# Fitting a nanobody to a MobA-like NTP transferase domain

The target is a MobA-like NTP transferase domain-containing protein from Selenomonas: MTEDEFSALLLHSSERPEAREALAPYRVRNAILLAAGTGSRLAPLTDKTPKGLLRVRGERLVERQIRQLQAAGIDEIVLVVGHLKEQFAYLADEMGVHIVENPDYRVCNNTSSLYRVLDFLDNSYICSADNYFTENVFTPYVYRSYYAAVYSDVPTREYYLTTNGDGRITEVNIGGAHGWYMLGQVYWSRSFSSKFRALLREEYAEESVRQMLWEQFYMRHIEELALYQKSFSADVIHEFDTLADILAFDANFGA

The starting nanobody is: QVQLQESGGGLVQPGGSLRLSCAASGDISGAIAIGWYRQSPGKQRELVATIETEIILAHVYSVKGRFTISRENAKNAWYLQMNSLKPEDTGVYYCHAFFSVDSNSWGQGTQVTVSS

This is the structural model for those sequences.
Amino acid sequence: MTEDEFSALLLHSSERPEAREALAPYRVRNAILLAAGTGSRLAPLTDKTPKGLLRVRGERLVERQIRQLQAAGIDEIVLVVGHLKEQFAYLADEMGVHIVENPDYRVCNNTSSLYRVLDFLDNSYICSADNYFTENVFTPYVYRSYYAAVYSDVPTREYYLTTNGDGRITEVNIGGAHGWYMLGQVYWSRSFSSKFRALLREEYAEESVRQMLWEQFYMRHIEELALYQKSFSADVIHEFDTLADILAFDANFGA
Amino acid sequence: QVQLQESGGGLVQPGGSLRLSCAASGDISGAIAIGWYRQSPGKQRELVATIETEIILAHVYSVKGRFTISRENAKNAWYLQMNSLKPEDTGVYYCHAFFSVDSNSWGQGTQVTVSS
């Protein structure tokens, strides 16, 4: 169906079973939360507390994301842990998440985390557990695979996007200014997930693949793997890479 | 317990300059960030500038290059140089040292007033 037809059906999805049936192929099955990393740029803070469990504006980062996903009707939530993994254990009982361990988190990049959860990949949100969304960006039906993007008027070292006329990402460059860059949640359609799973299974034996961010692996296969840009205001999506980022966002951090 | 004391605030005309000083008493060696916040009338306290002590990296926010943060380890002190001051810079300025999620120190604040 077209995007306009999808949007029209979505307006009636709460009232009309027929609209929900037509939207069924677009129903989000689950979310994958990536929380295995050491957060080394936040050391020594992250030596004792994993980044996803830091309290920012009164909430643990991963708990806020879990609540936002559940509010969108997404109840299958898979949390990939590594660094200080025992501290996440309570989430299984208290919030109903599925915890999956990545034992390779110290020596491999986040393709290794996705490798551990390949069989969960479907109509899936993919998120870093250290992101803070000021509003709920998750929706129960998503039209197509996308990477959230924000605009910058100043130079950054982020992953900048070039899109075609339909909004498909055709090129990604590290570094730029005055452009849209990757920041925030990602959605993978079942078709994308199927291709990604097959490619990663085939290539995972290569050491260079295990050292990649999944975005770098996607870029290697950009002709086959389709992601679309989805634009957000910079006020909606926050990522905390340094202590200064957190202190600028939450004046009461550490109080 | 580390105690922090600000100095150097006061009344200044628009376009003027001030240098704020923070003097720390006690052991500051465990601080992983030091910095300056401000609270303008009717607003929430906001980060103005910080130094991440382990990587010795300074960050300055929302003042378009008019402010500079610096540190003197030998004097157990850090500073905020404020140039080209504007009325919107009016507020109470607090120095701050961050040690952990459970431990940080605040100064009592020094008033900065920029008025024509």
């Amino acid at each position: 169906m077209t995007e306009d037809e999808f949007s029209a059906l979505l307006l009636h999805s709460s009232e009309r079973p027929e609209a929900r049936e037509a939207l069924a192929p677009y129903r989000v099955r689950n979310a994958i939360l990536l929380a295995a990393g050491t957060g080394s740029r936040l050391a020594p803070l992250t030596d004792k507390t994993p980044k996803g469990l830091l309290r920012v504006r009164g909430e643990r980062l991963v708990e806020r994301q879990i609540r936002q996903l559940q509010a969108a009707g997404i109840d299958e939530i898979v949390l990939v842990v590594g660094h200080l993994k025992e501290q996440f254990a309570y989430l299984a009982d208290e919030m109903g998440v599925h915890i999956v361990e990545n034992p390779d988190y110290r020596v491999c990049n986040n393709t290794s985390s996705l490798y551990r959860v390949l069989d969960f990949l479907d109509n899936s949100y993919i998120c870093s557990a250290d992101n803070y969304f000021t509003e709920n960006v998750f929706t129960p039906y998503v039209y197509r695979s996308y990477y959230a993007a924000v605009y910058s008027d100043v130079p950054t070292r982020e992953y900048y996007l070039t899109t075609n006329g339909d909004g498909r990402i055709t090129e990604v460059n590290i570094g730029g200014a005055h452009g849209w860059y990757m920041l925030g949640q990602v959605y993978w359609s079942r078709s994308f997930s199927s291709k990604f799973r097959a490619l990663l299974r085939e290539e995972y034996a290569e050491e260079s693949v295990r050292q990649m961010l999944w975005e770098q692996f996607y870029m290697r296969h950009i002709e086959e793997l389709a992601l679309y840009q989805k634009s957000f205001s910079a006020d909606v999506i926050h990522e905390f890479d340094t202590l200064a980022d957190i202190l600028a966002f939450d004046a009461n951090f550490g109080a | 317990q580390v105690q922090l004391q600000e100095s150097g605030g006061g009344l200044v005309q628009p376009g003027g300059s001030l240098r704020l000083s923070c003097a720390a008493s006690g052991d500051i060696s465990g601080a992983i960030a030091i910095g300056w916040y401000r609270q303008s009338p009717g607003k929430q306290r906001e980060l103005v500038a910080t130094i991440e002590t382990e990587i010795i990296l300074a960050h300055v926010y929302s003042v378009k290059g008019r402010f500079t943060i610096s540190r003197e380890n030998a004097k157990n002190a850090w500073y905020l140089q404020m140039n080209s001051l504007k009325p919107e810079d009016t507020g109470v300025y607090y120095c701050h040292a961050f040690f952990s999620v459970d431990s940080n120190s605040w100064g009592q604040g020094t008033q900065v007033t920029v008025s024509s």

The site is largely hydrophobic. It combines the target's helical residues Pro44, Leu45, Leu243, Ala244, Leu247 and Ala248 with a C-terminal loop containing Ala251, Phe253 and Gly254. The nanobody meets it with its three CDR loops and part of its framework.

All structures and binding outcomes here are computed predictions, not measurements. Substitutions always refer to the nanobody, which is numbered sequentially, without an antibody numbering scheme.

## 1. What do an amide at 52 and a ring at 101 do?

E52Q+V101Y gives a large predicted loss against the starting design. Originally, Glu52 in CDR2 hydrogen-bonds to the backbone of target Leu243, while Val101 in CDR3 rests on target Leu45. The candidate has no reliable modelled placement, so its contacts cannot separate the effects of the missing charge and the added bulk.

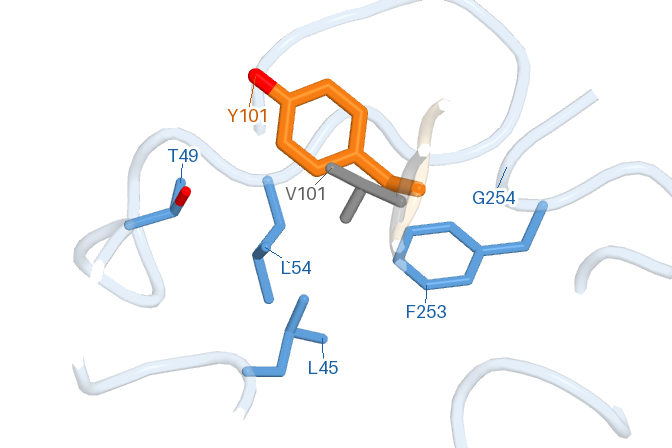
V101Y near target Leu45, Thr49 and Phe253, with the old side chain gray, the new one orange and target residues blue. These views use one predicted model apiece and draw its polar contacts as dashes; the discussion ignores those that don't recur across predictions.

## 2. How does CDR1 take extra hydrophobic bulk?

I32L+A33I brings a large predicted loss. Leu32 keeps isoleucine's contacts with target Pro44 and Leu243. Ile33 presses against target Leu243, Ala244 and Leu247, where alanine hardly reached the surface. However, the nanobody's Glu52 loses its hydrogen bond and its His59 leaves target Ala244, suggesting that the added bulk displaces CDR2.

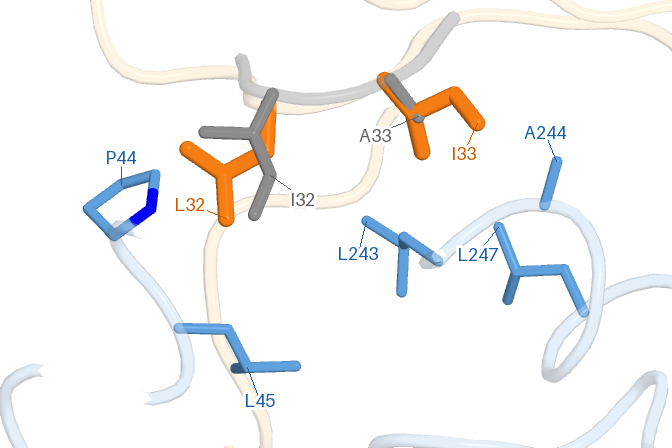
I32L+A33I beside target Pro44, Leu243, Ala244 and Leu247.

## 3. What happens with rings at 54 and 104?

With E54Y+N104H, the result is a predicted loss. In CDR2, Tyr54 lies against target Ala43 and Pro44, whereas glutamate only grazed Pro44. In CDR3, His104 keeps asparagine's hydrogen bond to the backbone of target Gly254. The nanobody's Tyr61 replaces His59 against target Ala244. These contacts do not readily explain the loss.

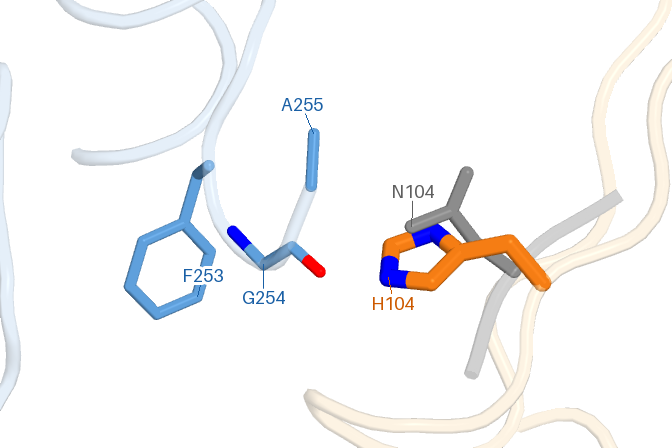
N104H beside target Phe253, Gly254 and Ala255.

## 4. How does a less polar CDR2 fare?

E52Q+H59V produces a predicted loss. Gln52 touches target Leu243 but lacks glutamate's backbone hydrogen bond, and Val59 gives up histidine's contact with target Ala244. A charged carboxylate is generally a stronger acceptor than an amide, which may explain part of the result.

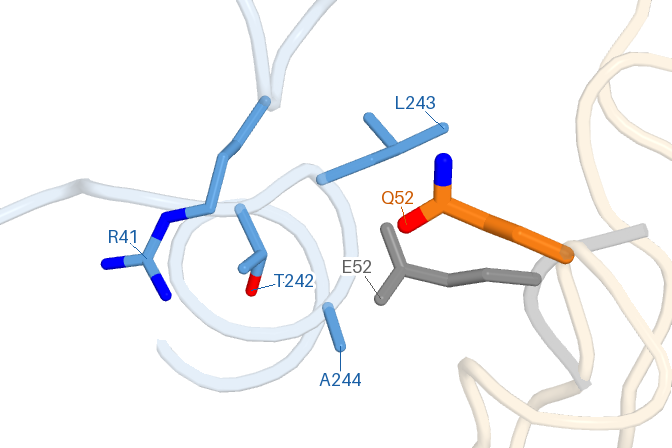
E52Q near target Thr242, Leu243 and Ala244.

## 5. What do a hydroxyl and a longer acid do in CDR3?

F98Y+D102E leads to a large predicted loss, and the complex cannot be modelled with confidence. The nanobody's Phe98 sits among target Leu45, Leu243, Leu247 and Phe253, while its Asp102 only brushes target Gly254. Burying a hydroxyl among those nonpolar side chains is a plausible cost, though the pair leaves that unproven.

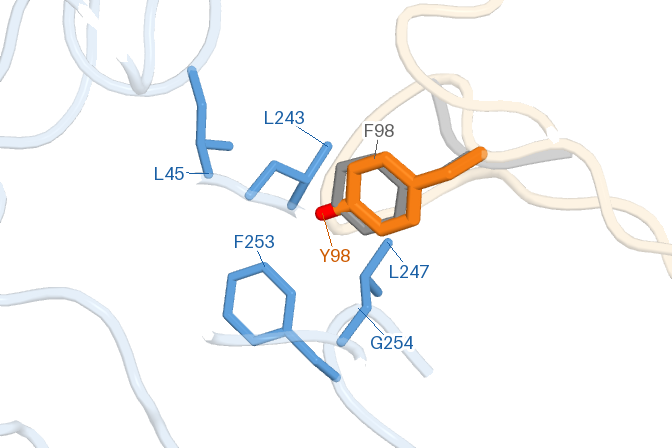
F98Y among target Leu45, Leu243, Leu247 and Phe253.

## 6. What if two CDR3 side chains each grow by a carbon?

V101I+N104Q delivers a predicted gain and becomes the best design so far. Ile101 keeps valine's contact with target Leu45 and also reaches target Thr49. Gln104 hydrogen-bonds to the backbone of target Phe253 as well as Gly254, asparagine's partner. Extra reach with unchanged chemistry seems to help, and both substitutions carry forward.

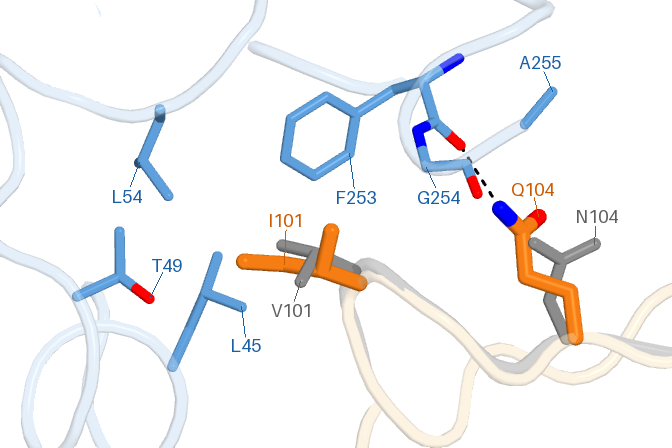
V101I+N104Q near target Leu45, Thr49, Phe253 and Gly254.

## 7. What about an acid at 33 and a ring at 52?

A33E+E52Y shows a large predicted loss against the new best design, with no dependable binding position. Glu33 would put a charge where alanine skims target Leu243 and Leu247. Tyr52 removes the carboxylate that bonds to the target backbone. Either could be responsible.

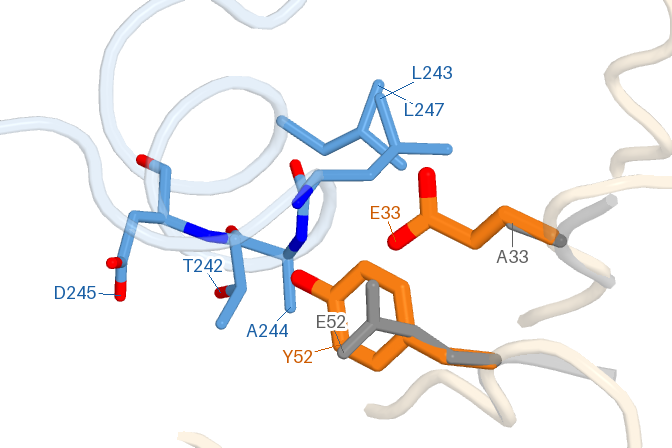
A33E+E52Y laid onto the earlier design's pose, near target Leu243, Ala244 and Leu247.

## 8. How do leucines at 50 and 59 compare?

T50L+H59L leaves predicted binding about unchanged and is not kept. In CDR2, Leu50 extends threonine's contact with target Ala244 to Leu247, but Leu59 loses histidine's contact with Ala244. The nanobody's Arg45 also loses a hydrogen bond to target Ala251, and its Tyr61 leaves target Ala248. The changes may simply cancel.

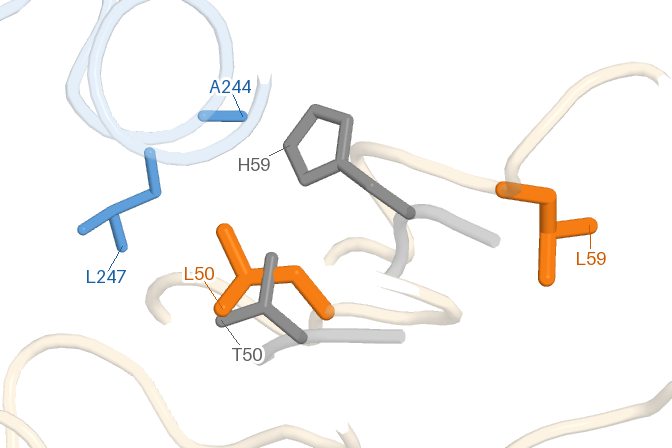
T50L+H59L beside target Ala244 and Leu247.

## 9. What if positions 32 and 98 trade side chains?

I32F+F98I comes out as a large predicted loss, with an uncertain placement. The nanobody's Ile32 and Phe98 both touch target Leu243, so the swap keeps that area hydrophobic while changing its shape. A ring may crowd target Pro44, or isoleucine may underfill the space beside target Phe253.

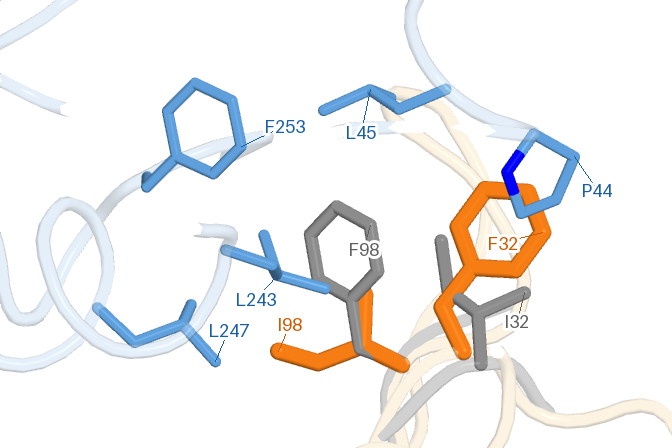
I32F+F98I laid onto the earlier design's pose, near target Pro44, Leu243 and Phe253.

## 10. How do an acid at 98 and a ring at 101 fare?

For F98D+I101Y, the predicted loss is large, and no convincing complex emerges. Asp98 would replace a ring with a charge among the target's leucines, which is usually costly. Tyr101 would need more room than isoleucine takes against target Leu45 and Thr49.

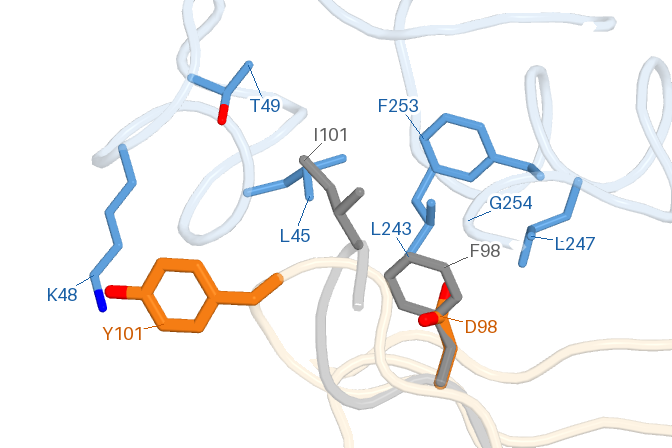
F98D+I101Y laid onto the earlier design's pose, near target Leu45, Thr49, Leu243 and Phe253.

## 11. What do a proline at 32 and a reversed charge at 52 do?

I32P+E52R results in a large predicted loss, without a trustworthy model of the complex. Proline could distort CDR1 where isoleucine meets target Pro44 and Leu243. Arginine's side chain donates hydrogen bonds, so it cannot take over glutamate's role as an acceptor.

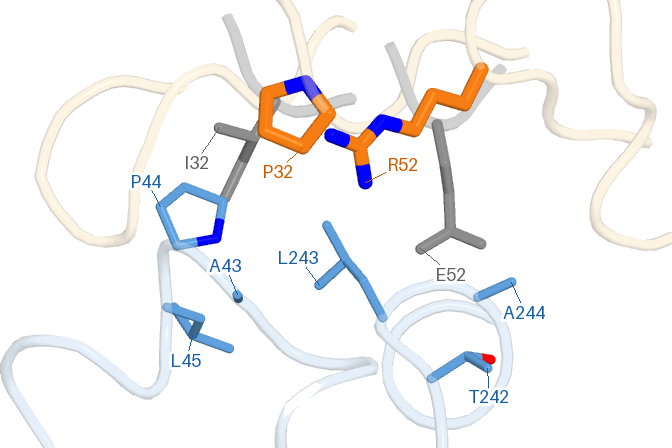
I32P+E52R near target Pro44, Leu243 and Ala244.

## 12. What about tryptophan at 32 with an amide at 101?

I32W+I101Q causes a large predicted loss and leaves the docking unresolved. Both isoleucines contact the target's Pro44–Leu45 stretch. Tryptophan may be too bulky there, and glutamine too polar.

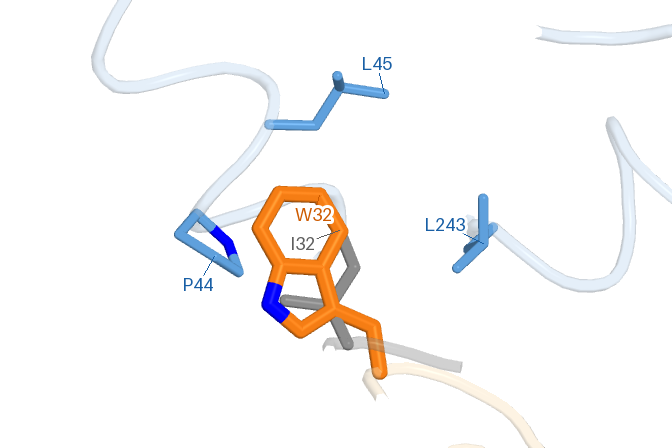
I32W beside target Pro44, Leu45 and Leu243.

## 13. How do leucine at 32 and isoleucine at 50 work together?

I32L+T50I earns a predicted gain, and both substitutions join the best design so far. Leu32 adds target Leu45 to isoleucine's contacts with Pro44 and Leu243. Ile50 reaches target Leu247 as well as Ala244, replacing threonine's hydroxyl with hydrocarbon. The nanobody's Glu52 gains a hydrogen bond to the backbone of target Ala244, although its Arg45 loses hydrogen bonds and its His59 loses contact.

Neither substitution can claim the gain alone. Still, Leu32 also appears in candidate 2, which makes Ile33 the likelier problem there.

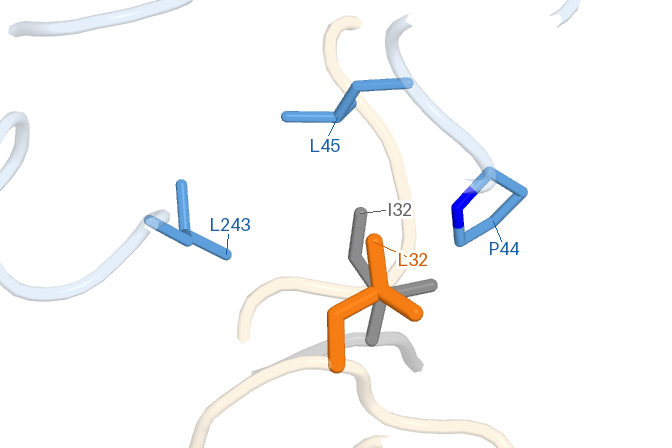
I32L beside target Pro44, Leu45 and Leu243.

## 14. What do arginine at 32 and tyrosine at 59 change?

L32R+H59Y yields a large predicted loss against the updated best design. Arg32 hydrogen-bonds to the backbone of target Arg41 and Ala43 and still touches Leu243, but gives up leucine's contacts with Pro44 and Leu45. Tyr59, like the histidine it replaces, makes no lasting contact. The new bonds apparently do not repay the lost hydrophobic packing.

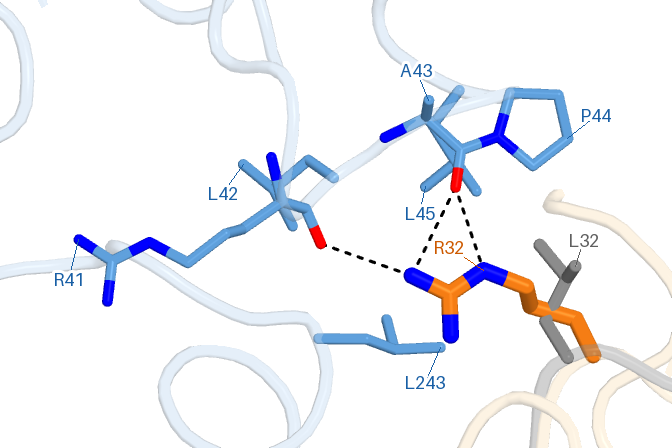
L32R near target Arg41, Ala43, Pro44 and Leu243.

## 15. What happens with a ring at 54 and a small amide at 101?

E54F+I101N gives a large predicted loss, with no settled placement. The nanobody's Glu54 only skims target Arg41, while its Ile101 rests on target Leu45. Asparagine is probably a poor partner for that leucine, though Phe54 may also contribute.

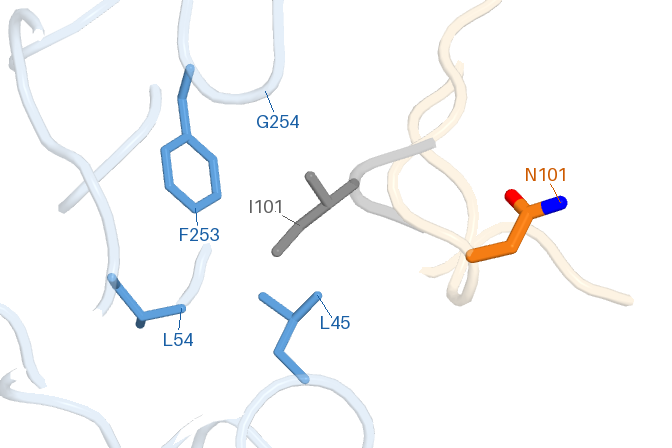
I101N laid onto the earlier design's pose, near target Leu45, Leu54 and Phe253.

## What does this target want from a binder?

The best design overall is candidate 13, carrying I32L+T50I+V101I+N104Q. It shows a large predicted gain over the start, with a confidently modelled interface.

Its sequence is: QVQLQESGGGLVQPGGSLRLSCAASGDISGALAIGWYRQSPGKQRELVAIIETEIILAHVYSVKGRFTISRENAKNAWYLQMNSLKPEDTGVYYCHAFFSIDSQSWGQGTQVTVSS

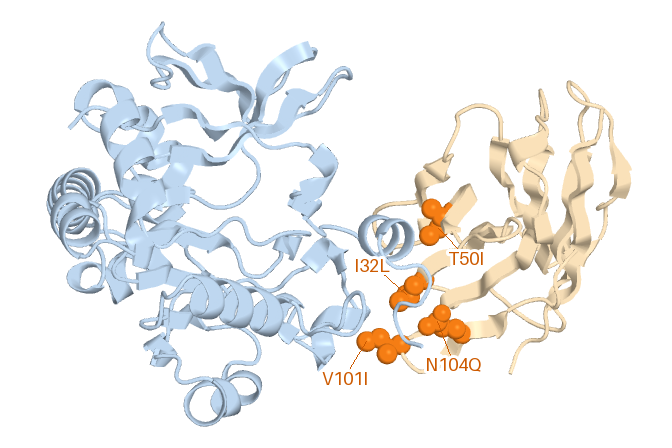
The final complex, with the target pale blue, the nanobody pale orange and side chains that differ from the start as orange spheres.

The predictions favor closely fitted hydrophobic side chains. The nanobody's Phe98 sits against target Leu45, Leu243 and Phe253. Around it, medium-sized aliphatic residues suit the surface: Leu32 on target Pro44, Leu45 and Leu243, Ile50 on target Ala244 and Leu247, and Ile101 on target Leu45. Framework residues Tyr37 and Leu47 cover target Ala251 and Leu247–Ala248, respectively, though neither is varied here.

The favored polar residues bond to the target's backbone. Glu52 offers a carboxylate to target Leu243 and Ala244, and Gln104 offers an amide to target Phe253.

The predictions disfavor replacing the nanobody's Phe98 or Glu52, enlarging its Ala33, or putting aromatic or polar residues at 32 and 101. Rings at 54 and proline at 32 also appear only in candidates with predicted losses. Because every candidate pairs substitutions, each of these preferences remains an inference.